Tuning a nanobody against a DUF3173 protein

The target is a DUF3173 domain-containing protein from Bacillota: MITLFIEGRYMITVTKKDLIALGYGPSFSSDIIRQAKILMIERGHTYYQSRKLDRVPKEAVEEILGIKLPDEQNQ

The starting binder is a nanobody: QVQLVESGGGLVQAGGSLRLSCGASGTILSDANIGWYRQASGKQRELVASIFNGDKTFYADSVKGRFTISRDNAKNTVYLQMNSLKPEDTAVYYCKALHPSRSSLSIYWGQGTQVTVSS

Folding the sequences together gives this model.
């Protein structure tokens, strides 16, 4: 997971690969990213309308899953 | 089998109030991201309010200060309190549940309840 500057703020972002590394299945991880983009679009964040965008806010993923994700993965 | 059922819609005069209910069977709403959506005739469905991660909430700008989403976990029910209603609030209101499980996301929609606000 990496921190990016999006829409005037810094935020931790999540990809499908990040979710797979956390132990989620590939199909489930893809569904989470897609639903997180929809959630952001529904809330007026048009930045996430791009089909090429494969990265979403960590907080949006946490809303979908109902849990907190780690900021860094401990190995 | 999961079923969401909206109730509490009806005809009300402008300035009035209604409370919508979304009751669930076959799933636990306290574990879900719950949203109220509305669709006016000829328009796209839009998010009105949502409740998630315990009692965190989101409201569309058009309803802030007038509408309140809440949850009663004992009744497995989510409410939308609508105050200071306007004719432009006229729509079919839908409840949506986004429910994560260990290996999948499930999306459920209710059948909708009509809200009509007369001037």
């Amino acid at each position: 997971m990496i921190t990016l500057f999006i829409e005037g703020r810094y935020m931790i972002t999540v990809t499908k690969k990040d979710l797979i590394a956390l132990g989620y299945g590939p199909s489930f991880s893809s569904d989470i990213i897609r639903q997180a983009k929809i959630l952001m679009i529904e809330r007026g964040h048009t930045y996430y309308q791009s089909r090429k965008l494969d990265r979403v806010p960590k907080e949006a993923v946490e809303e979908i899953l109902g849990i907190k994700l780690p900021d860094e993965q401990n190995q | 089998q999961v079923q969401l059922v909206e109730s509490g819609g009806g005809l009300v005069q402008a300035g009035g109030s209604l409370r919508l209910s979304c009751g669930a069977s076959g799933t636990i709403l306290s574990d879900a991201n719950i949203g109220w959506y509305r669709q006016a005739s000829g328009k796209q469905r839009e998010l009105v309010a949502s409740i998630f991660n315990g009692d965190k909430t989101f409201y569309a700008d058009s309803v802030k200060g007038r509408f309140t989403i809440s949850r009663d976990n004992a009744k497995n029910t989510v409410y939308l309190q609508m105050n200071s209603l306007k004719p432009e609030d006229t729509a079919v209101y839908y409840c949506k549940a986004l429910h994560p499980s260990r290996s999948s996301l499930s999306i459920y929609w209710g059948q909708g309840t009509q809200v009509t606000v007369s001037s």

Residues are numbered sequentially along each chain, without an antibody numbering scheme. Every structure here is modelled, and every verdict on binding is a prediction drawn from those models, not a measurement.

The site is mostly helical. The target offers hydrophobic side chains (F28, I32, L39, I64 and L65) among polar and charged ones (D31, Q35, E42, R43 and E63), with loops around Y24 and G66. The nanobody's framework residues Y37 and L47 meet target E42. Its second binding loop, CDR2, lies against R43 and E63, while its third, CDR3, covers the helix face from F28 to Q35 and reaches I64. Each variant is built on the current lead, the best design so far.

The first mutation is N to K at position 53, a CDR2 residue that only grazes target E62, E63 and G66. With this mutation, the modelled complex seems far more loosely bound, and the starting design stays. The variant has no reliable pose, so contacts cannot explain the loss.

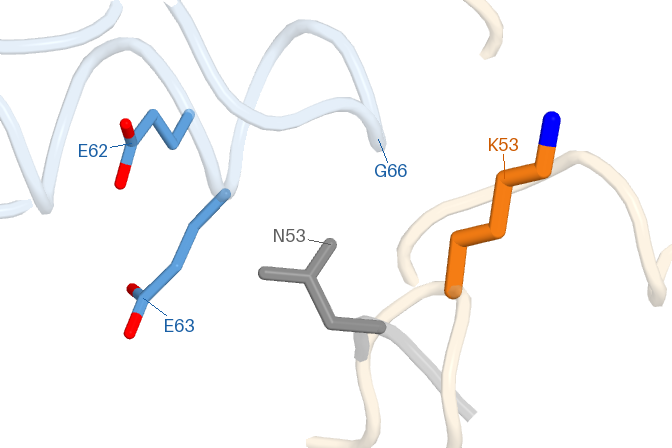
N to K at position 53, with the old side chain in gray, the new one in orange, and target E62, E63 and G66 in blue. Throughout, dashed lines are the polar contacts of just the one model drawn; the text goes by what most predictions agree on, which may be fewer bonds.

Next comes P to V at position 100 in CDR3, where the proline brushes target I64 and L65. Owing to this mutation, the complex is predicted to strengthen, and the variant becomes the current lead. V100 sits against target F28, I64 and L65. Binder N33 gains a hydrogen bond to the I64 backbone and F52 reaches L39, although binder L98 and L105 lose some packing. Valine probably fits this hydrophobic patch better, and removing proline's ring may let the loop adjust.

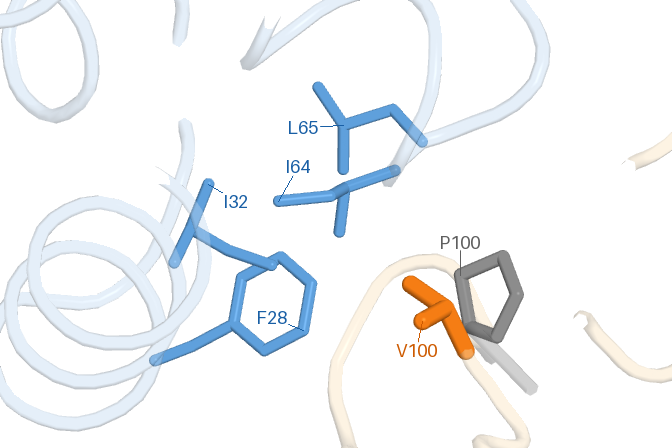
P to V at position 100, beside target F28, I32, I64 and L65.

Another variant pairs F to W at position 58 with L to S at position 98. F58, in CDR2, rests against target R43, while L98, in CDR3, now only skims Q35 and I64. Relative to the current lead, the pair greatly weakens the predicted association and is dropped. W58 keeps the R43 contact, but S98 has no stable partner and binder F52 leaves L39, despite new hydrogen bonds elsewhere. Lost hydrophobic bulk at 98 or the larger ring at 58 could be responsible.

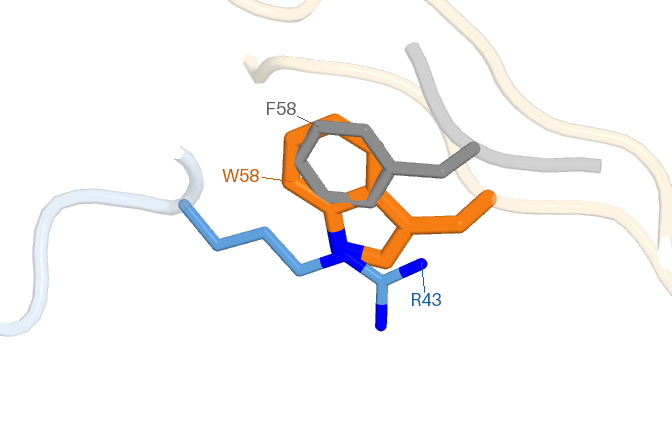
F to W at position 58, beside target R43.

Within CDR3, V to M at position 100 comes with R to Y at position 102. The valine touches target F28, I64 and L65, and the arginine lies against Y24 and hydrogen-bonds to it. With both mutations, the complex seems much less tightly bound in the model. M100 holds F28 and L65 but loses I64, Y102 makes no lasting contact, and binder N33 loses its bond to I64. A longer side chain at 100 may shift the loop, though losing Y24 could also matter.

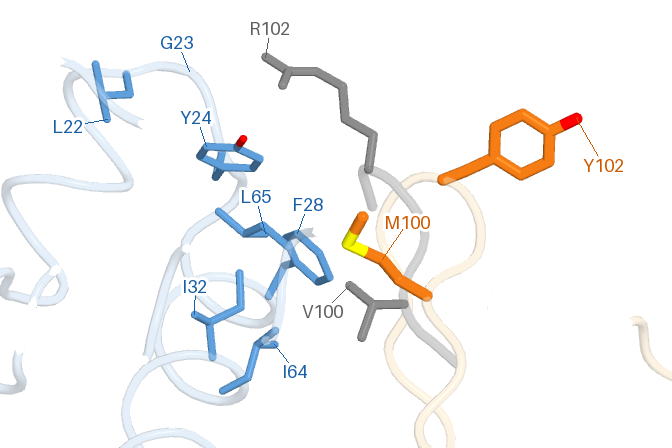
V to M at position 100 and R to Y at position 102, with target Y24, F28, I64 and L65.

F to L at position 58 and R to N at position 102 replace the residues that meet target R43 and Y24, respectively. Owing to these mutations, the complex is expected to weaken sharply. No dependable pose emerges, and this variant cannot tell us how the two share the blame.

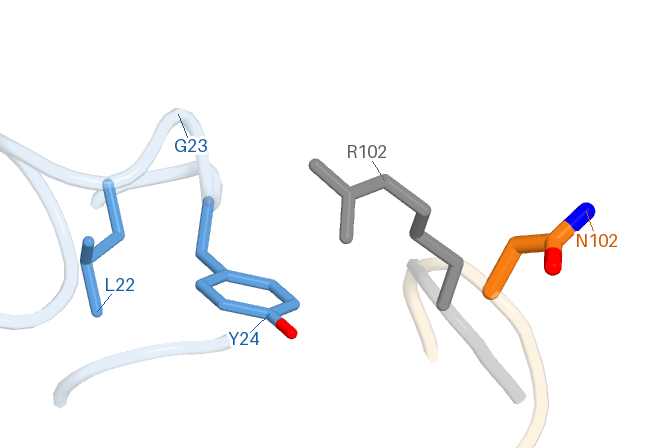
R to N at position 102, near target L22, G23 and Y24.

The next pair is F to Q at position 58, which faces target R43, and V to T at position 100, which faces F28, I64 and L65. Compared with the current lead, the predicted association is far weaker. The binder cannot be placed with confidence. Both mutations put polar groups where nonpolar side chains were packing, which plausibly makes those positions costlier to bury.

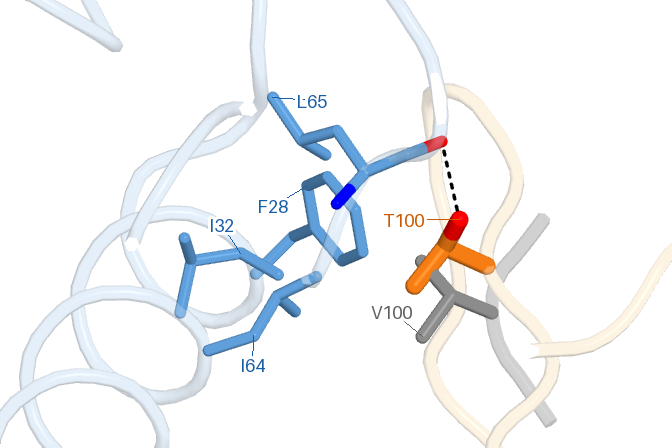
V to T at position 100, with target F28, I32, I64 and L65.

S to Q at position 103 lengthens a CDR3 residue that scarcely reaches target F28. With this mutation, the modelled complex seems about as tightly bound, so the current lead is unchanged. Q103 hydrogen-bonds to the backbone of target G23 and G25 and leans on Y24 and F28. The cost of immobilizing a flexible, polar side chain may offset these gains.

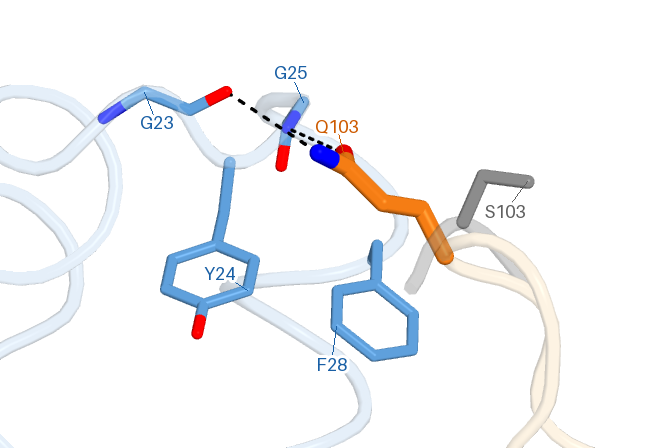
S to Q at position 103, beside target G23, Y24, G25 and F28.

S to H at position 50 is combined with L to F at position 105. The CDR2 serine just brushes target R43, and the CDR3 leucine rests on Q35. As a result of the pair, the complex weakens greatly in the prediction. There is no trustworthy pose to inspect, but both replacements are bulkier, so crowding is one possibility.

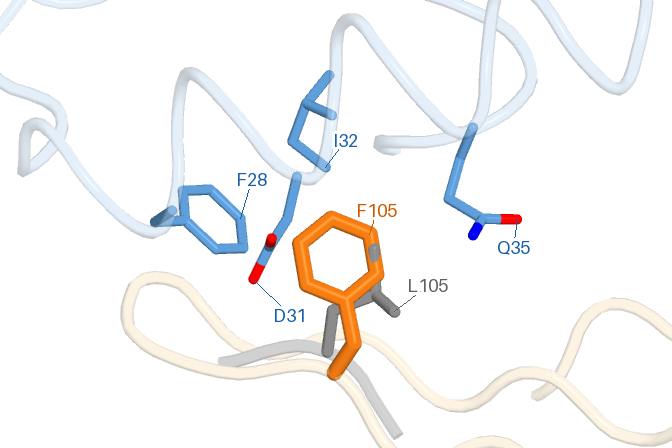
L to F at position 105, laid onto the earlier design's pose, with target F28, D31, I32 and Q35.

F to L at position 58 now appears alone, changing the side chain that lies against target R43. Relative to the current lead, it severely weakens the computed association. Again the pose is uncertain, but this time a single mutation is responsible. A flat aromatic ring can stack against arginine's guanidinium group, and leucine's hydrophobicity is probably no substitute.

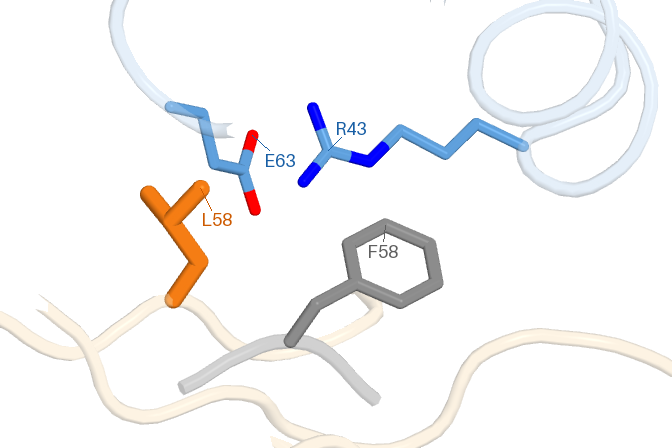
F to L at position 58, near target R43 and E63.

F to L at position 52 arrives with S to W at position 104. F52, in CDR2, contacts target L39 and E63, while S104, in CDR3, grazes F28. With these mutations, the predicted complex seems far more loosely bound. L52 keeps E63 but loses L39, and W104 still hardly meets F28. The lost L39 packing may matter, as may a large ring with little to rest on.

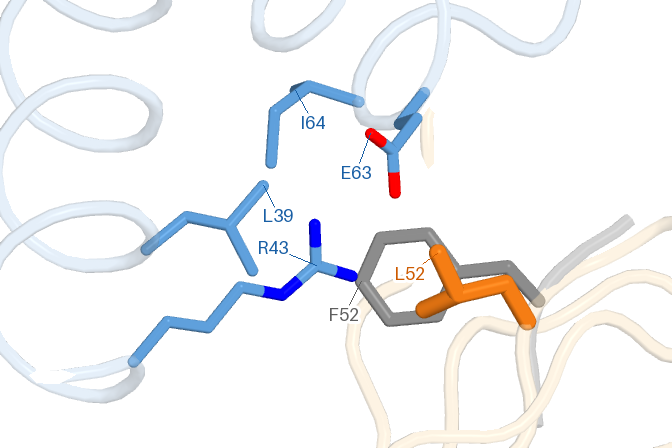
F to L at position 52, among target L39, R43, E63 and I64.

In CDR2, S to N at position 50 joins F to M at position 52. The serine is only marginally in contact with target R43, and the phenylalanine sits on L39 and E63. Owing to the two mutations, the modelled complex strengthens, and both join V100 in the current lead. N50 hydrogen-bonds to R43, M52 retains L39 and E63, and binder N53 now bonds to the backbone of E63 and I64. Asparagine's reach and methionine's flexibility may help the loop settle, though neither is tested alone.

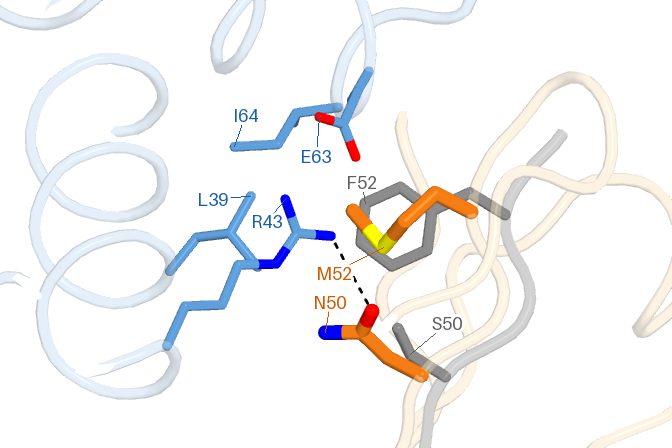
F to M at position 52 and S to N at position 50, with target L39, R43, E63 and I64.

F to Y at position 58 adds a hydroxyl to the ring on target R43, while S to G at position 104 removes a side chain that skims F28. Against the current lead, the pair weakens the predicted association and is not kept. Y58 stays on R43 and bonds to its backbone, but binder N53 loses its bond to E63. The hydroxyl may nudge CDR2, or glycine may make CDR3 too mobile.

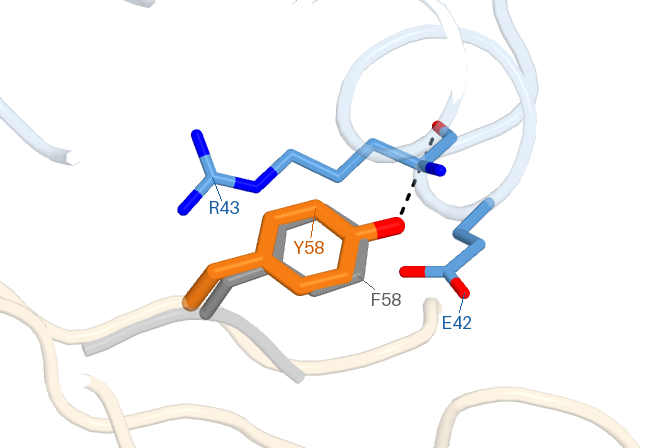
F to Y at position 58, beside target E42 and R43.

S to Q at position 103 returns on the updated lead, where the serine still only brushes target F28. With it, the complex seems about as tightly bound in the model, and the current lead stands. Q103 lies against Y24 and F28 and bonds to the G25 backbone, but these contacts again appear only to cover their cost.

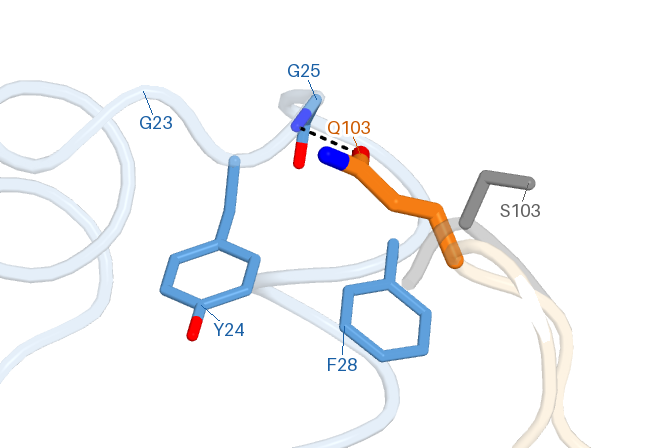
S to Q at position 103, with target G23, Y24, G25 and F28.

L to K at position 98 is paired with R to L at position 102. In this lead, L98 contacts target Q35 and I64, and R102 lightly touches Y24 and F28. Because of these mutations, the complex is predicted to weaken greatly. K98 hydrogen-bonds to Q35 but gives up I64, and L102 merely grazes F28. A charge may be poorly suited to the partly hydrophobic spot at 98, although its effect is not isolated.

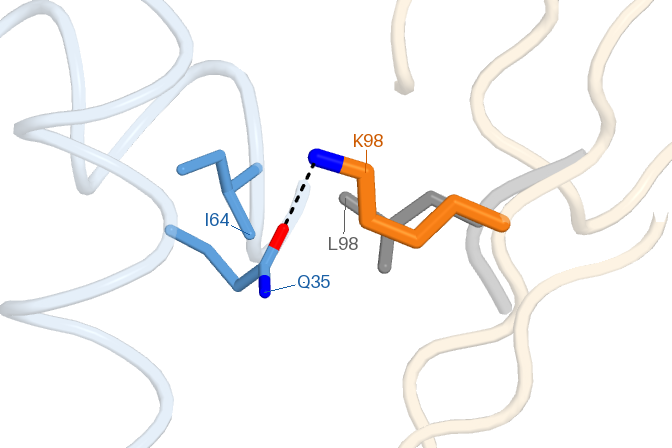
L to K at position 98, near target Q35 and I64.

The same residues, with the same starting contacts, change again: L to Y at position 98 and R to M at position 102. Relative to the current lead, this leaves the modelled association much weaker. Y98 keeps target I64 but loses Q35, M102 finds no steady partner, and binder L105 leaves D31, as it does in the previous variant. Either mutation might disturb how CDR3 lies along the helix.

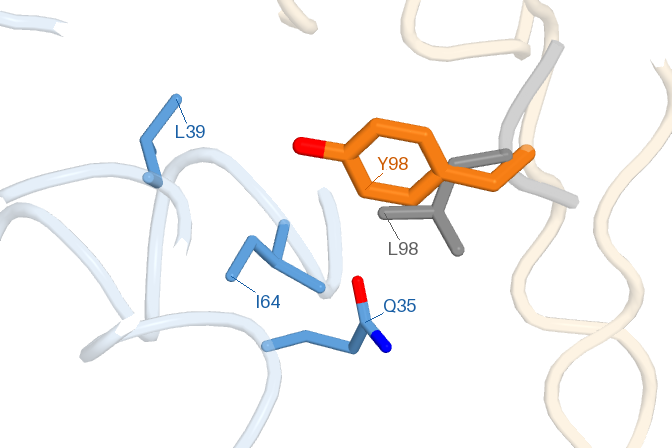
L to Y at position 98, near target Q35, L39 and I64.

N to K at position 53 now comes with S to Q at position 103. N53 bonds to the backbone of target E63 and I64 and touches G66, while S103 skims F28. With both mutations, the predicted complex seems more tightly bound, and this variant becomes the current lead. K53 bonds to the L65 backbone and lies along L65 and G66. Q103 bonds to the G23 and G25 backbone and meets Y24 and F28. Binder N33 and M52 pick up I64 as V100 releases it. Glutamine alone changes little on this background, so the gain seems to need the lysine. Since that lysine fares badly in the starting design, its value probably depends on Q103, the earlier mutations, or both.

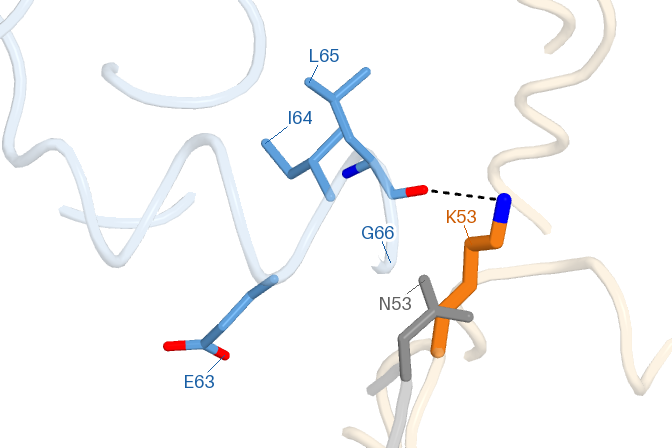
N to K at position 53, beside target E63, I64, L65 and G66.

F to V at position 58 alters the partner of target R43, and L to I at position 105 alters that of D31 and Q35. Owing to this pair, the computed complex weakens sharply. Yet V58 still touches R43, I105 adds F28 and I32, and binder K96 gains a salt bridge to E42. Losing the aromatic ring may outweigh all this, especially as binder K56 moves near the similarly charged R43.

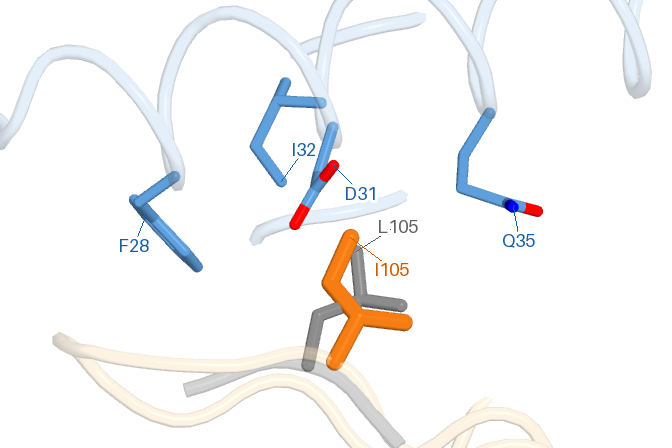
L to I at position 105, with target F28, D31, I32 and Q35.

M to Y at position 52 is tried with L to D at position 98. The methionine nestles among target L39, E63 and I64, and the leucine rests on Q35. Compared with the current lead, the pair greatly weakens the expected association. Without a reliable pose the cause is a guess: tyrosine may be too rigid for its space, and aspartate is costly to bury.

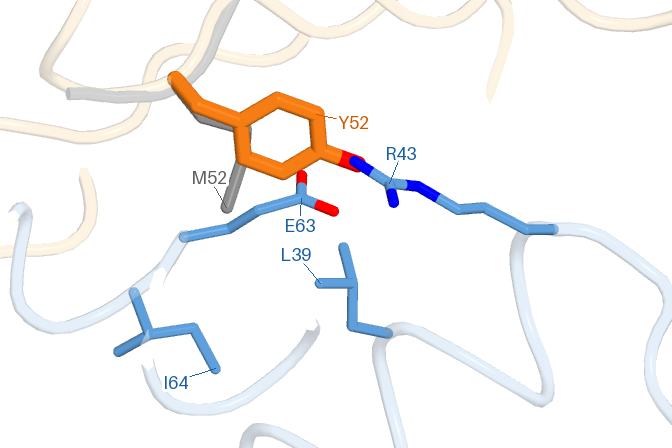
M to Y at position 52, laid onto the earlier design's pose, with target L39, R43, E63 and I64.

The best design overall carries N50, M52, K53, V100 and Q103. Its interface is modelled with confidence, and it is predicted to bind far better than the starting nanobody.

Its sequence is: QVQLVESGGGLVQAGGSLRLSCGASGTILSDANIGWYRQASGKQRELVANIMKGDKTFYADSVKGRFTISRDNAKNTVYLQMNSLKPEDTAVYYCKALHVSRQSLSIYWGQGTQVTVSS

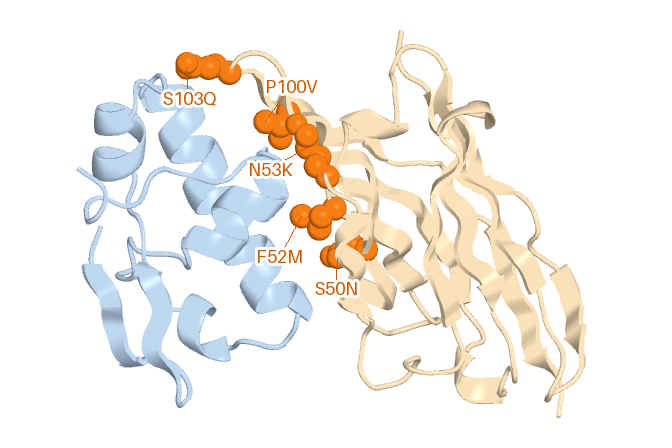
The whole final complex, with the target in pale blue, the binder in pale orange, and side chains that differ from the start as orange spheres.

Around target E42 and R43, the predictions favor phenylalanine at binder position 58. Leucine alone is very damaging there, and every other replacement appears in a losing pair. The short amide of N50 hydrogen-bonds to R43, accompanied by a flexible, hydrophobic M52 against L39, E63 and I64. Binder Y37 and L47 hold E42, K56 forms a salt bridge with E63, and N33 bonds to the I64 backbone, though none of these is varied.

Along the target helix from F28 to Q35, the models favor compact hydrophobic side chains in CDR3: valine at 100, with the leucines retained at 98 and 105. At the edges of the site they favor long hydrogen-bond donors that reach the target's backbone, K53 and Q103, but the benefit is seen only together and on top of the other mutations.

The predictions argue against removing the ring at 58 and, more tentatively because the evidence comes from pairs, against polar or charged residues at 98 and against replacing R102. They also warn against choosing a mutation for its new contacts alone, since several variants gain some and are predicted to bind no better.